# Designing a nanobody against a PemK/MazF family toxin

The target is a type II toxin-antitoxin system PemK/MazF family toxin from unclassified Elusimicrobiota.

Target sequence: MNEGKEVRQGQIWLADLGVQEKPVTAGMHYVVVVTCDAICRIRKAVNVVAITTDHGNVLSGLPYVVEVHPHETGLPHTSKINAAQLISIANTRLVKYVGTLNPIVLDKVLTKIKIVLGFEKLP

Starting nanobody, numbered sequentially along the chain: EVQLVESGGGLVQAGGSLRLSCAASGSVSFRSIMGWYRQAPGKQRVVVASIDGNGDAFYSNSVKGRFTISRDNAKNTVYLQMNSLKPEDTAVYYCWLFDDEDRLYWGQGTQVTVSS

In silico complex, binder last:
């Protein structure tokens, strides 16, 4: 159901990140909206960070990654939120609302973004 | 492996209706998301509607209130009821399925043409 679902910070969406001609993992990905609510209300684009299942476990232990579980995300598998994959997309690229992170998990994600941007030191 | 077969496209006058169908063959998880994209000539593909196994649907703003997506899990089939069609809805409509292993499958597309 899509009864005027407003895009807001902390929401998880399936998003179409675009078509690439090179072998890139672009296309359909789960993402977390990280744009603050005030800006979400006035713009038609949002900043997101990518979510991956990380089947190879290559992201484990990285200082800019948050591990999340199905009860936290509504996704079928335990996943990794990669704050280094911070991108801007139009709202029209949002394909399906999945769920919303609780404030504690969202705060972890935002902290990882601060690390990526150099506002906080690596631990 | 999943294969998708669309049907139901055609030519219709503005204000008319069409119903698209897309049958999925192969292993289809309840957790899969199914939906429709469309591509007008010279334009990028854009989302039309999506639906999960619980029947929760999403619609783009351009089709809200006119289009209805539905899903028959027993037949692994998704439908798009398109009412109040406009010339702007003219496009090739593609069925898609995003499975629980993050694999994306596409149909071959079906042409919808809405004449004024």
């Amino acid at each position: 159901m899509n009864e005027g679902k407003e895009v807001r910070q902390g929401q998880i969406w399936l998003a179409d990140l675009g078509v690439q001609e090179k072998p890139v993992t672009a296309g359909m990905h789960y993402v977390v909206v990280v744009t603050c609510d005030a800006i979400c209300r006035i713009r038609k684009a949002v900043n997101v960070v990518a979510i991956t299942t990380d089947h190879g476990n290559v992201l484990s232990g990285l200082p800019y990654v948050v591990e999340v579980h199905p009860h936290e995300t509504g996704l079928p598998h335990t996943s990794k939120i990669n704050a280094a994959q911070l991108i801007s997309i139009a709202n029209t690229r949002l394909v399906k609302y999945v769920g919303t992170l609780n404030p504690i998990v969202l705060d972890k994600v935002l902290t990882k973004i601060k690390i990526v941007l150099g506002f906080e030191k690596l631990p | 492996e999943v294969q998708l077969v669309e049907s139901g496209g055609g030519l219709v006058q503005a204000g008319g209706s069409l119903r698209l169908s897309c049958a999925a063959s192969g292993s289809v998880s309840f957790r899969s998301i199914m939906g429709w994209y469309r591509q007008a000539p010279g334009k990028q593909r854009v989302v039309v509607a999506s639906i999960d196994g619980n029947g929760d649907a999403f619609y783009s703003n351009s089709v809200k209130g006119r289009f209805t997506i539905s899903r028959d899990n027993a037949k692994n089939t998704v439908y798009l009821q398109m009412n109040s069609l406009k010339p702007e809805d003219t496009a090739v409509y593609y069925c898609w399925l995003f499975d629980d292993e993050d694999r994306l499958y596409w149909g071959q597309g079906t042409q919808v043409t809405v004449s004024s």

All structures and outcomes here are computed predictions about the binding interface, not measurements.

## Mutant 1

Q: Binder S50 in CDR2 hydrogen-bonds to the backbone of target V95. In CDR3, F98 lies against target L14, M28 and Y30, and L104 against M28. What do S50V, F98Y and L104Y do?

A: The modelled interaction gets weaker, so the starting design remains the baseline. No reliable pose emerges. Valine cannot make serine's side-chain hydrogen bond, but either tyrosine could also be responsible.

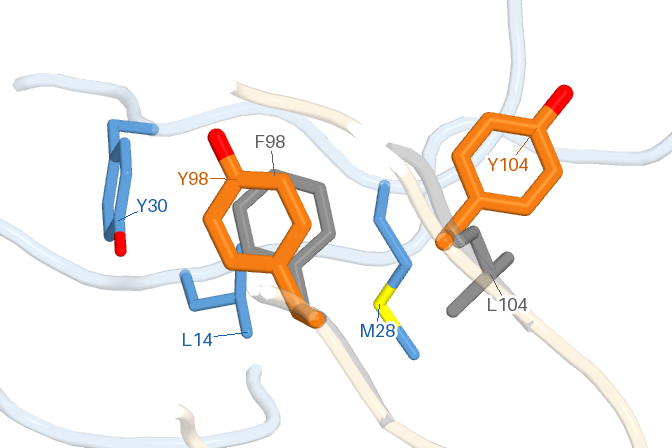
F98Y and L104Y, laid onto the baseline pose near target L14, M28 and Y30, with old side chains gray, new ones orange and target residues blue. In every panel, a dashed line is a polar contact in that particular model; some don't hold up in repeat predictions, and the text doesn't count them.

## Mutant 2

Q: Binder R31 (CDR1) and D100 (CDR3) both touch target P76, and the backbone of D100 hydrogen-bonds to target H77. How do R31W and D100N fare alongside S50V?

A: Computed binding goes down, and the binder's placement is uncertain. Both mutants so far contain S50V, which casts suspicion on it without isolating it.

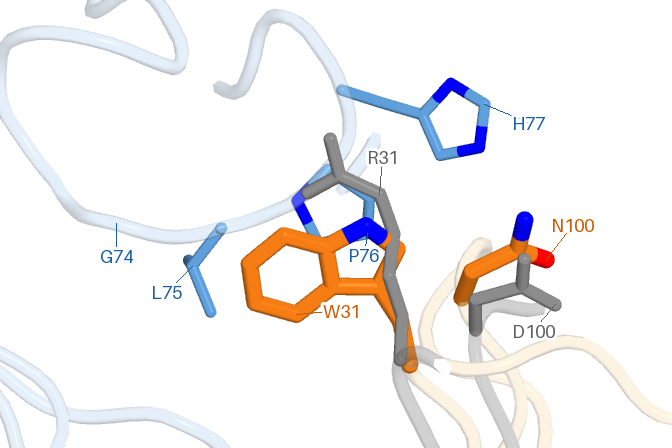
D100N and R31W beside target G74, L75, P76 and H77.

## Mutant 3

Q: In the binder's CDR2, D56 grazes target M1 and K96, while Y59 has no consistent partner. What follows from D56E and Y59L, plus D100S beside target P76?

A: The set is predicted to be harmful. With no dependable model of the complex, contacts cannot explain why.

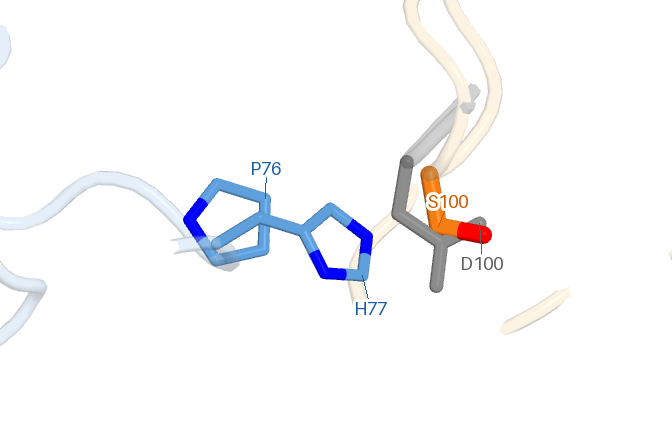
D100S, laid onto the baseline pose, with target P76 and H77.

## Mutant 4

Q: In CDR3, binder E101 hydrogen-bonds to target H77, and D102 only just reaches target Y30 and T53. What happens with E101Q and D102E?

A: Predicted affinity increases, and this mutant becomes the baseline. Q101 keeps the bond to H77, while E102 rests against Y30 and hydrogen-bonds to T53. Glutamate's extra methylene probably supplies the missing reach, though removing the charge at 101 may also help.

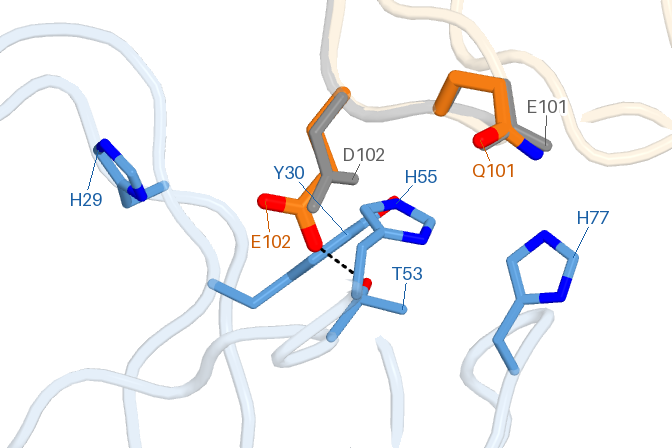
E101Q and D102E near target Y30, T53 and H77.

## Mutant 5

Q: Binder Y59 makes no lasting contact, whereas F98 covers target L14, M28 and Y30. What is the effect of Y59W with F98L?

A: Computed binding drops sharply, and no convincing pose is found. Leucine may be too small to cover that hydrophobic patch, although the tryptophan could contribute to the loss.

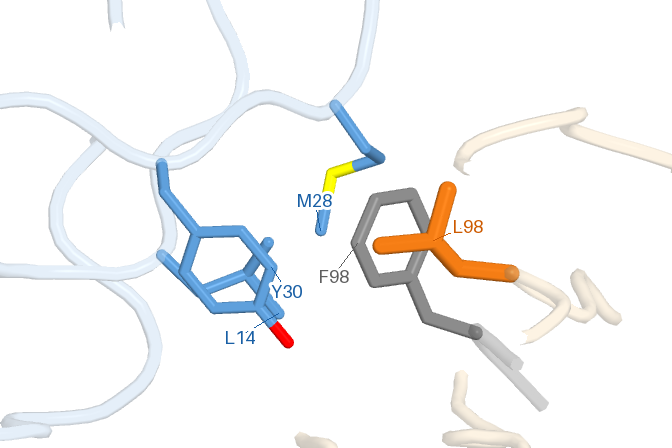
F98L with target L14, M28 and Y30.

## Mutant 6

Q: Binder R31 touches target P76 and hydrogen-bonds to its backbone, F58 in CDR2 lies against target W13, V95 and K96, and Q101 bonds to target H77. What do R31K, F58D and Q101Y bring?

A: The modelled interaction gets stronger, and all three enter the baseline. D58 forms salt bridges with target K5 and K96, hydrogen-bonds to the backbone of target Y97 and still touches W13. Binder D56 gains a salt bridge to K5, while binder D52 loses its bridge to K96. K31 and Y101 contact P76 and H77, respectively, without the earlier hydrogen bonds. An acid between two lysines is the likeliest source of the gain, though it is not tested alone.

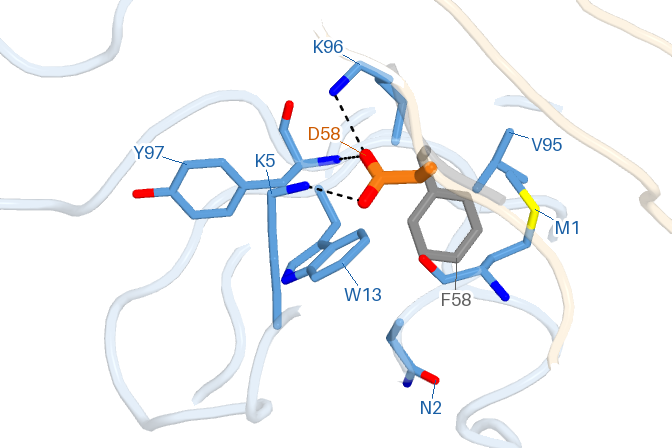
F58D among target K5, W13, V95, K96 and Y97.

## Mutant 7

Q: Binder M34 in CDR1 has no regular target partner, and L104 touches target M28. How does the design respond to M34R and L104K?

A: The pair is predicted to be strongly deleterious, leaving no trustworthy pose. Lysine brings charge to a hydrophobic contact. Position 34 usually faces a nanobody's core, so arginine there might also disturb the fold.

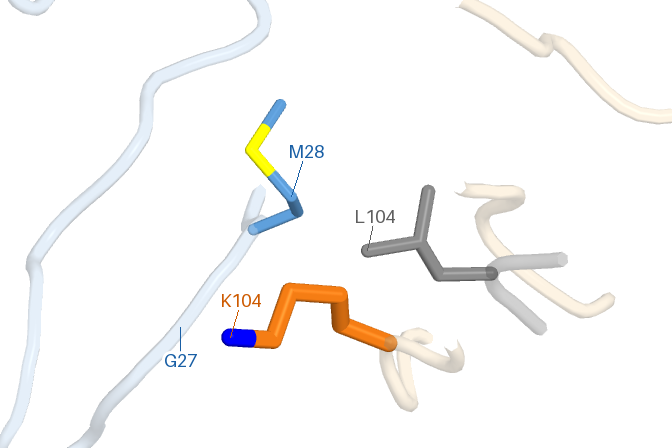
L104K next to target G27 and M28.

## Mutant 8

Q: Binder D100 sits against target P76, and E102 contacts target Y30 and bonds to T53. What comes of D100G and E102N?

A: Predicted affinity decreases. G100 keeps the backbone bond to target H77 but has no side chain to offer P76. N102 still meets Y30 but loses the T53 bond, plausibly because it is shorter. Either loss could matter.

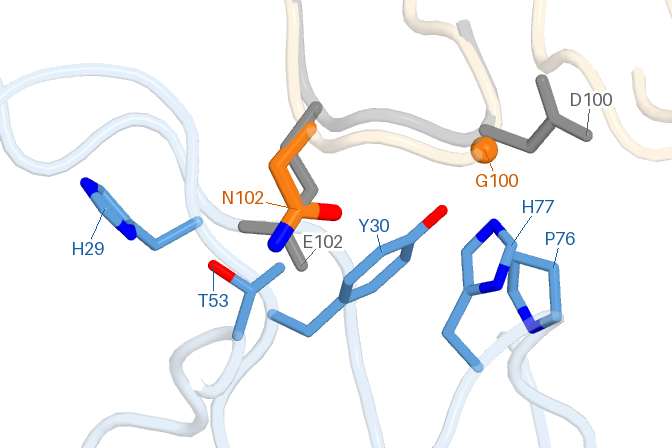
E102N and D100G with target Y30, T53, P76 and H77.

## Mutant 9

Q: Binder K31 touches target P76, and D58 bridges target K5 and K96. What if both become phenylalanine, in K31F and D58F?

A: The modelled interaction gets much weaker. F31 still touches P76, but F58 settles against target L94 and V95, giving up both salt bridges and the bond to target Y97. Binder D56 also loses its bridge to K5. A restored bridge from binder D52 to K96 does not appear to compensate, which supports an important role for aspartate at 58.

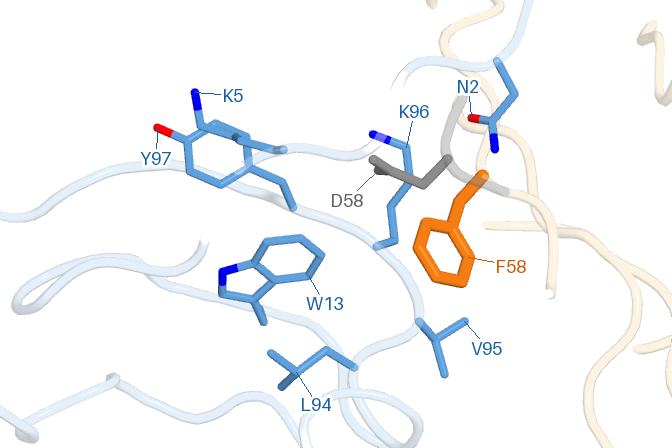
D58F near target K5, L94, V95, K96 and Y97.

## Mutant 10

Q: Binder K31 rests on target P76, and D52 in CDR2 touches target K96 without a salt bridge. What do K31Y and D52S do?

A: Computed binding goes up, and both substitutions are carried into the baseline. Y31 stays on P76, while S52 only skims target K96 and Y97. The contacts offer no clear explanation. Aromatic rings often stack well on proline, and serine may relieve crowding of negative charge near binder D56 and D58.

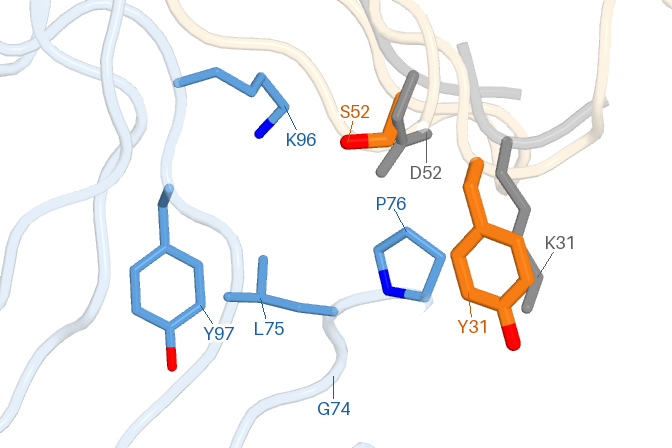
K31Y and D52S with target P76, K96 and Y97.

## Mutant 11

Q: Binder S52 is at the fringe of target K96, Y101 lies against target H77, and E102 against target Y30. How do S52D, Y101D and E102Q fare?

A: Together they are predicted to be harmful. D52 returns to K96 and Q102 touches target Y30 and T53, but D101 hardly reaches H77. Binder Y37 also loses its hydrogen bond to target D16. Removing the ring beside the histidine may be costly, as may undoing D52S.

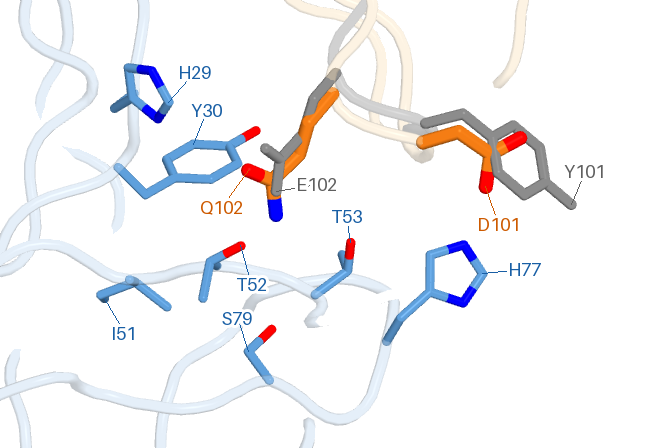
E102Q and Y101D near target Y30, T53 and H77.

## Mutant 12

Q: Binder I33 in CDR1 contacts target L14, Y30 and K96, and F98 shares L14 and Y30 while also covering target M28. What follows from I33V and F98S?

A: Predicted affinity decreases steeply. V33 no longer reaches Y30, and S98 makes only glancing contact with L14 and M28. Shrinking both side chains probably leaves the hydrophobic patch poorly covered.

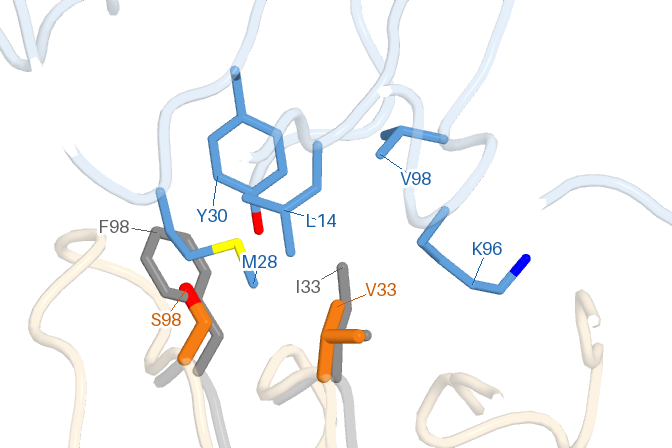
I33V and F98S with target L14, M28, Y30 and K96.

## Mutant 13

Q: Binder A57 in CDR2 grazes target K5 and K96, Y59 grazes target N2, and F98 occupies the hydrophobic patch. What happens with A57S, Y59H and F98Y?

A: The combination is predicted to be neutral, and the baseline is unchanged. Y98 keeps target L14, M28 and Y30 and adds a hydrogen bond to the M28 backbone, while binder E102 loses touch with Y30. S57 and H59 contribute little contact. Tyrosine seems tolerated at 98, suggesting that the first mutant's trouble lay elsewhere.

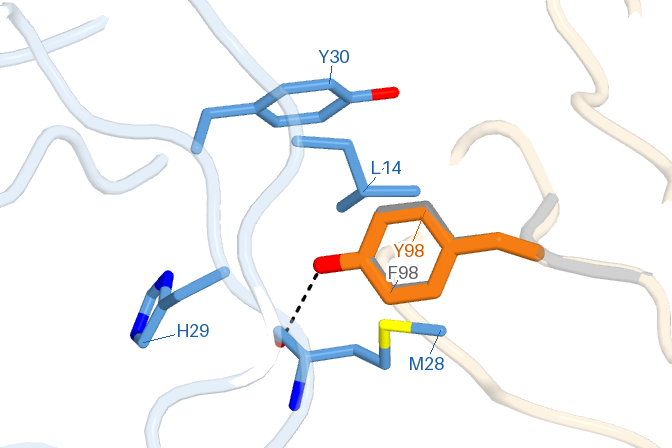
F98Y beside target L14, M28, H29 and Y30.

## Mutant 14

Q: Binder I51 in CDR2 scarcely meets target K96, and D100 adjoins target P76 and H77. What is the effect of I51D and D100V?

A: Computed binding falls a long way. Both new residues keep their predecessors' contacts, yet binder Y31 comes away from P76 and Y101 from H77. Valine may shift CDR3, or a charge at the normally inward-facing position 51 may unsettle the binder.

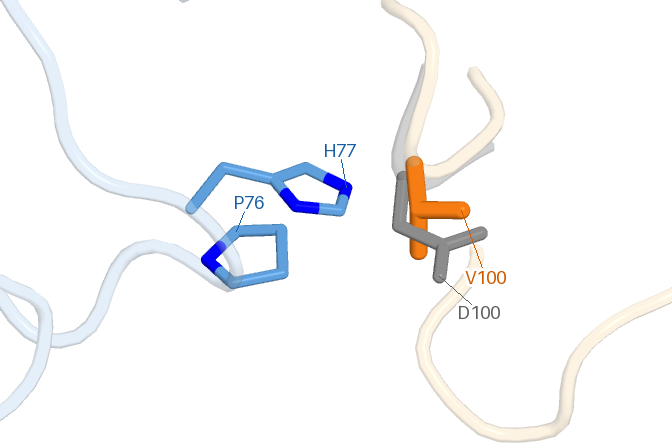
D100V with target P76 and H77.

## Mutant 15

Q: Binder F98 covers target L14, M28 and Y30, and D100 touches target P76. What do F98W and D100L do?

A: The modelled interaction gets weaker. W98 keeps all three partners and hydrogen-bonds to Y30, and L100 retains aspartate's contacts. However, binder I33 loses Y30 and binder Y101 loses target H77. The larger ring may displace its neighbours. The H77 contact also vanished with D100V, hinting that hydrophobic residues at 100 alter the loop.

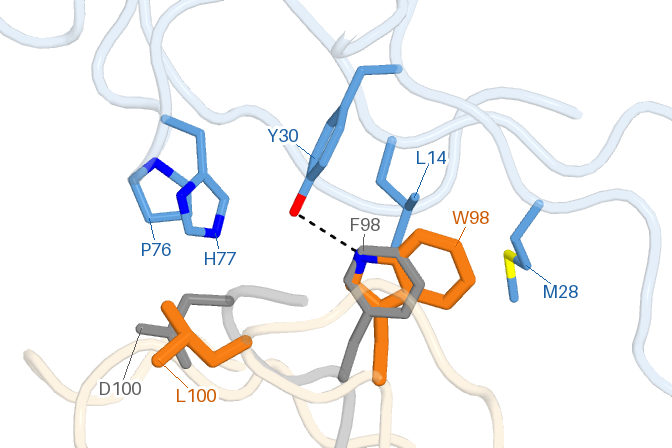
F98W and D100L with target L14, M28, Y30, P76 and H77.

## Mutant 16

Q: Binder S50 bonds to the backbone of target V95 and touches V95 and K96, while Y101 leans on target H77. How do S50N and Y101W fare?

A: They are predicted to be highly deleterious. W101 spreads across target T53, H55 and H77, and N50 bonds to K96 instead of V95. Meanwhile, binder V47 loses V95, and binder I33 loses target L14 and Y30. The larger residues may lever the binder off its central contacts, outweighing the new ones.

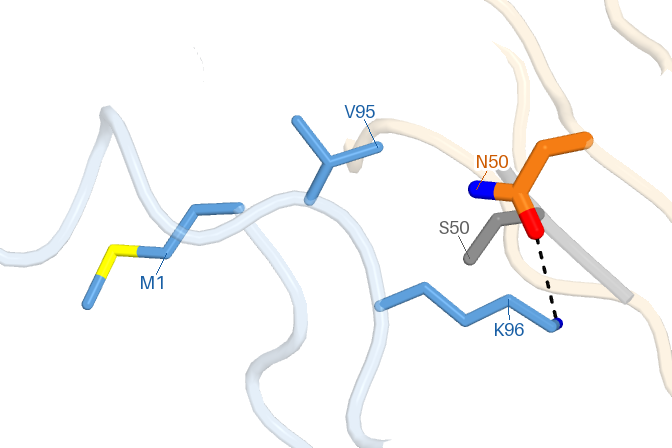
S50N near target M1, V95 and K96.

## Mutant 17

Q: Binder D58 pairs with target K5 and K96, and binder W96 in CDR3 lies over target L14, M28 and V95. What comes of D58Y and W96V?

A: Predicted affinity decreases greatly, and the complex cannot be modelled with confidence. Tyrosine cannot form aspartate's salt bridges, and valine offers far less surface than tryptophan. Either could account for the result.

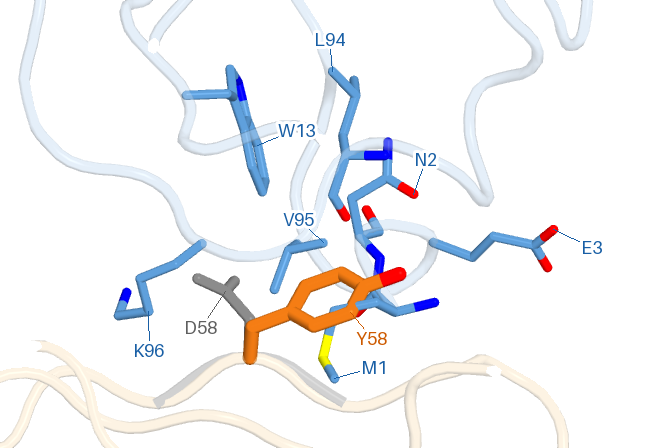
D58Y, laid onto the baseline pose, near target W13, L94, V95 and K96.

## Mutant 18

Q: Binder Y31 rests against target P76, and S52 skims target K96 and Y97. What happens with Y31E and S52T?

A: Computed binding goes down. E31 still touches P76 and T52 gains contact with K96, while binder D58 sits less closely against target K5. These small changes say little, though glutamate may be a poorer partner for proline than an aromatic ring.

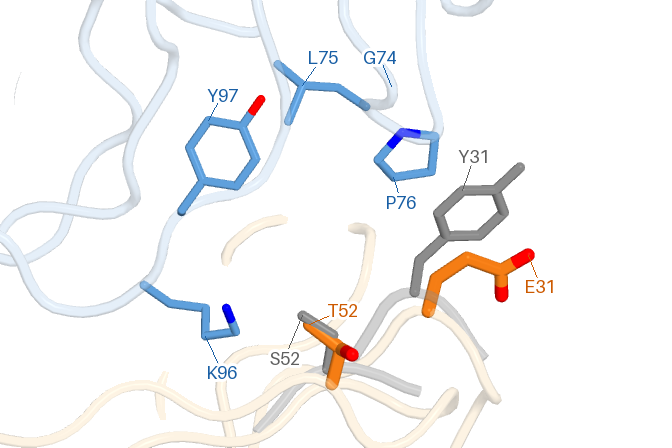
Y31E and S52T with target P76, K96 and Y97.

## The best design and what the target wants

The best design is mutant 10, which differs from the start by R31Y, D52S, F58D, E101Y and D102E. Its predicted binding is far stronger, and its interface is modelled with confidence.

Final sequence: EVQLVESGGGLVQAGGSLRLSCAASGSVSFYSIMGWYRQAPGKQRVVVASISGNGDADYSNSVKGRFTISRDNAKNTVYLQMNSLKPEDTAVYYCWLFDDYERLYWGQGTQVTVSS

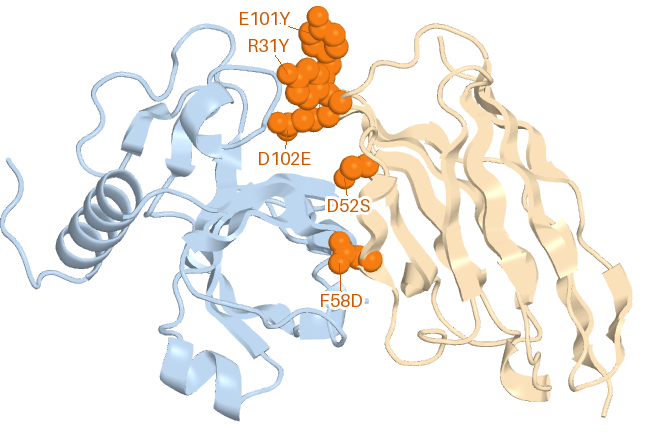
The final complex, with the target pale blue, the binder pale orange and side chains that differ from the start as orange spheres.

Because substitutions always come in groups, preferences at single positions are inferences.

On the target's strands, the predictions favor hydrophobic cover for L14, M28, Y30 and V95. The binder supplies it through I33, V47, W96, L104 and phenylalanine or tyrosine at 98, with Y37 adding a hydrogen bond to target D16. At target K5 and K96, they favor the binder's aspartates 56 and 58. Small serines suit binder positions 50 and 52, the former bonding to the V95 backbone.

Around target P76 and H77, the predictions favor binder tyrosines at 31 and 101 and aspartate at 100, with a glutamate at 102 long enough to reach target Y30.

In the binder, they argue against shrinking the hydrophobic residues, putting an aromatic ring at 58, replacing S50 or D100, and adding charge at 34, 51 or 104. Extra bulk also calls for caution when its new contacts come at the expense of the central hydrophobic ones.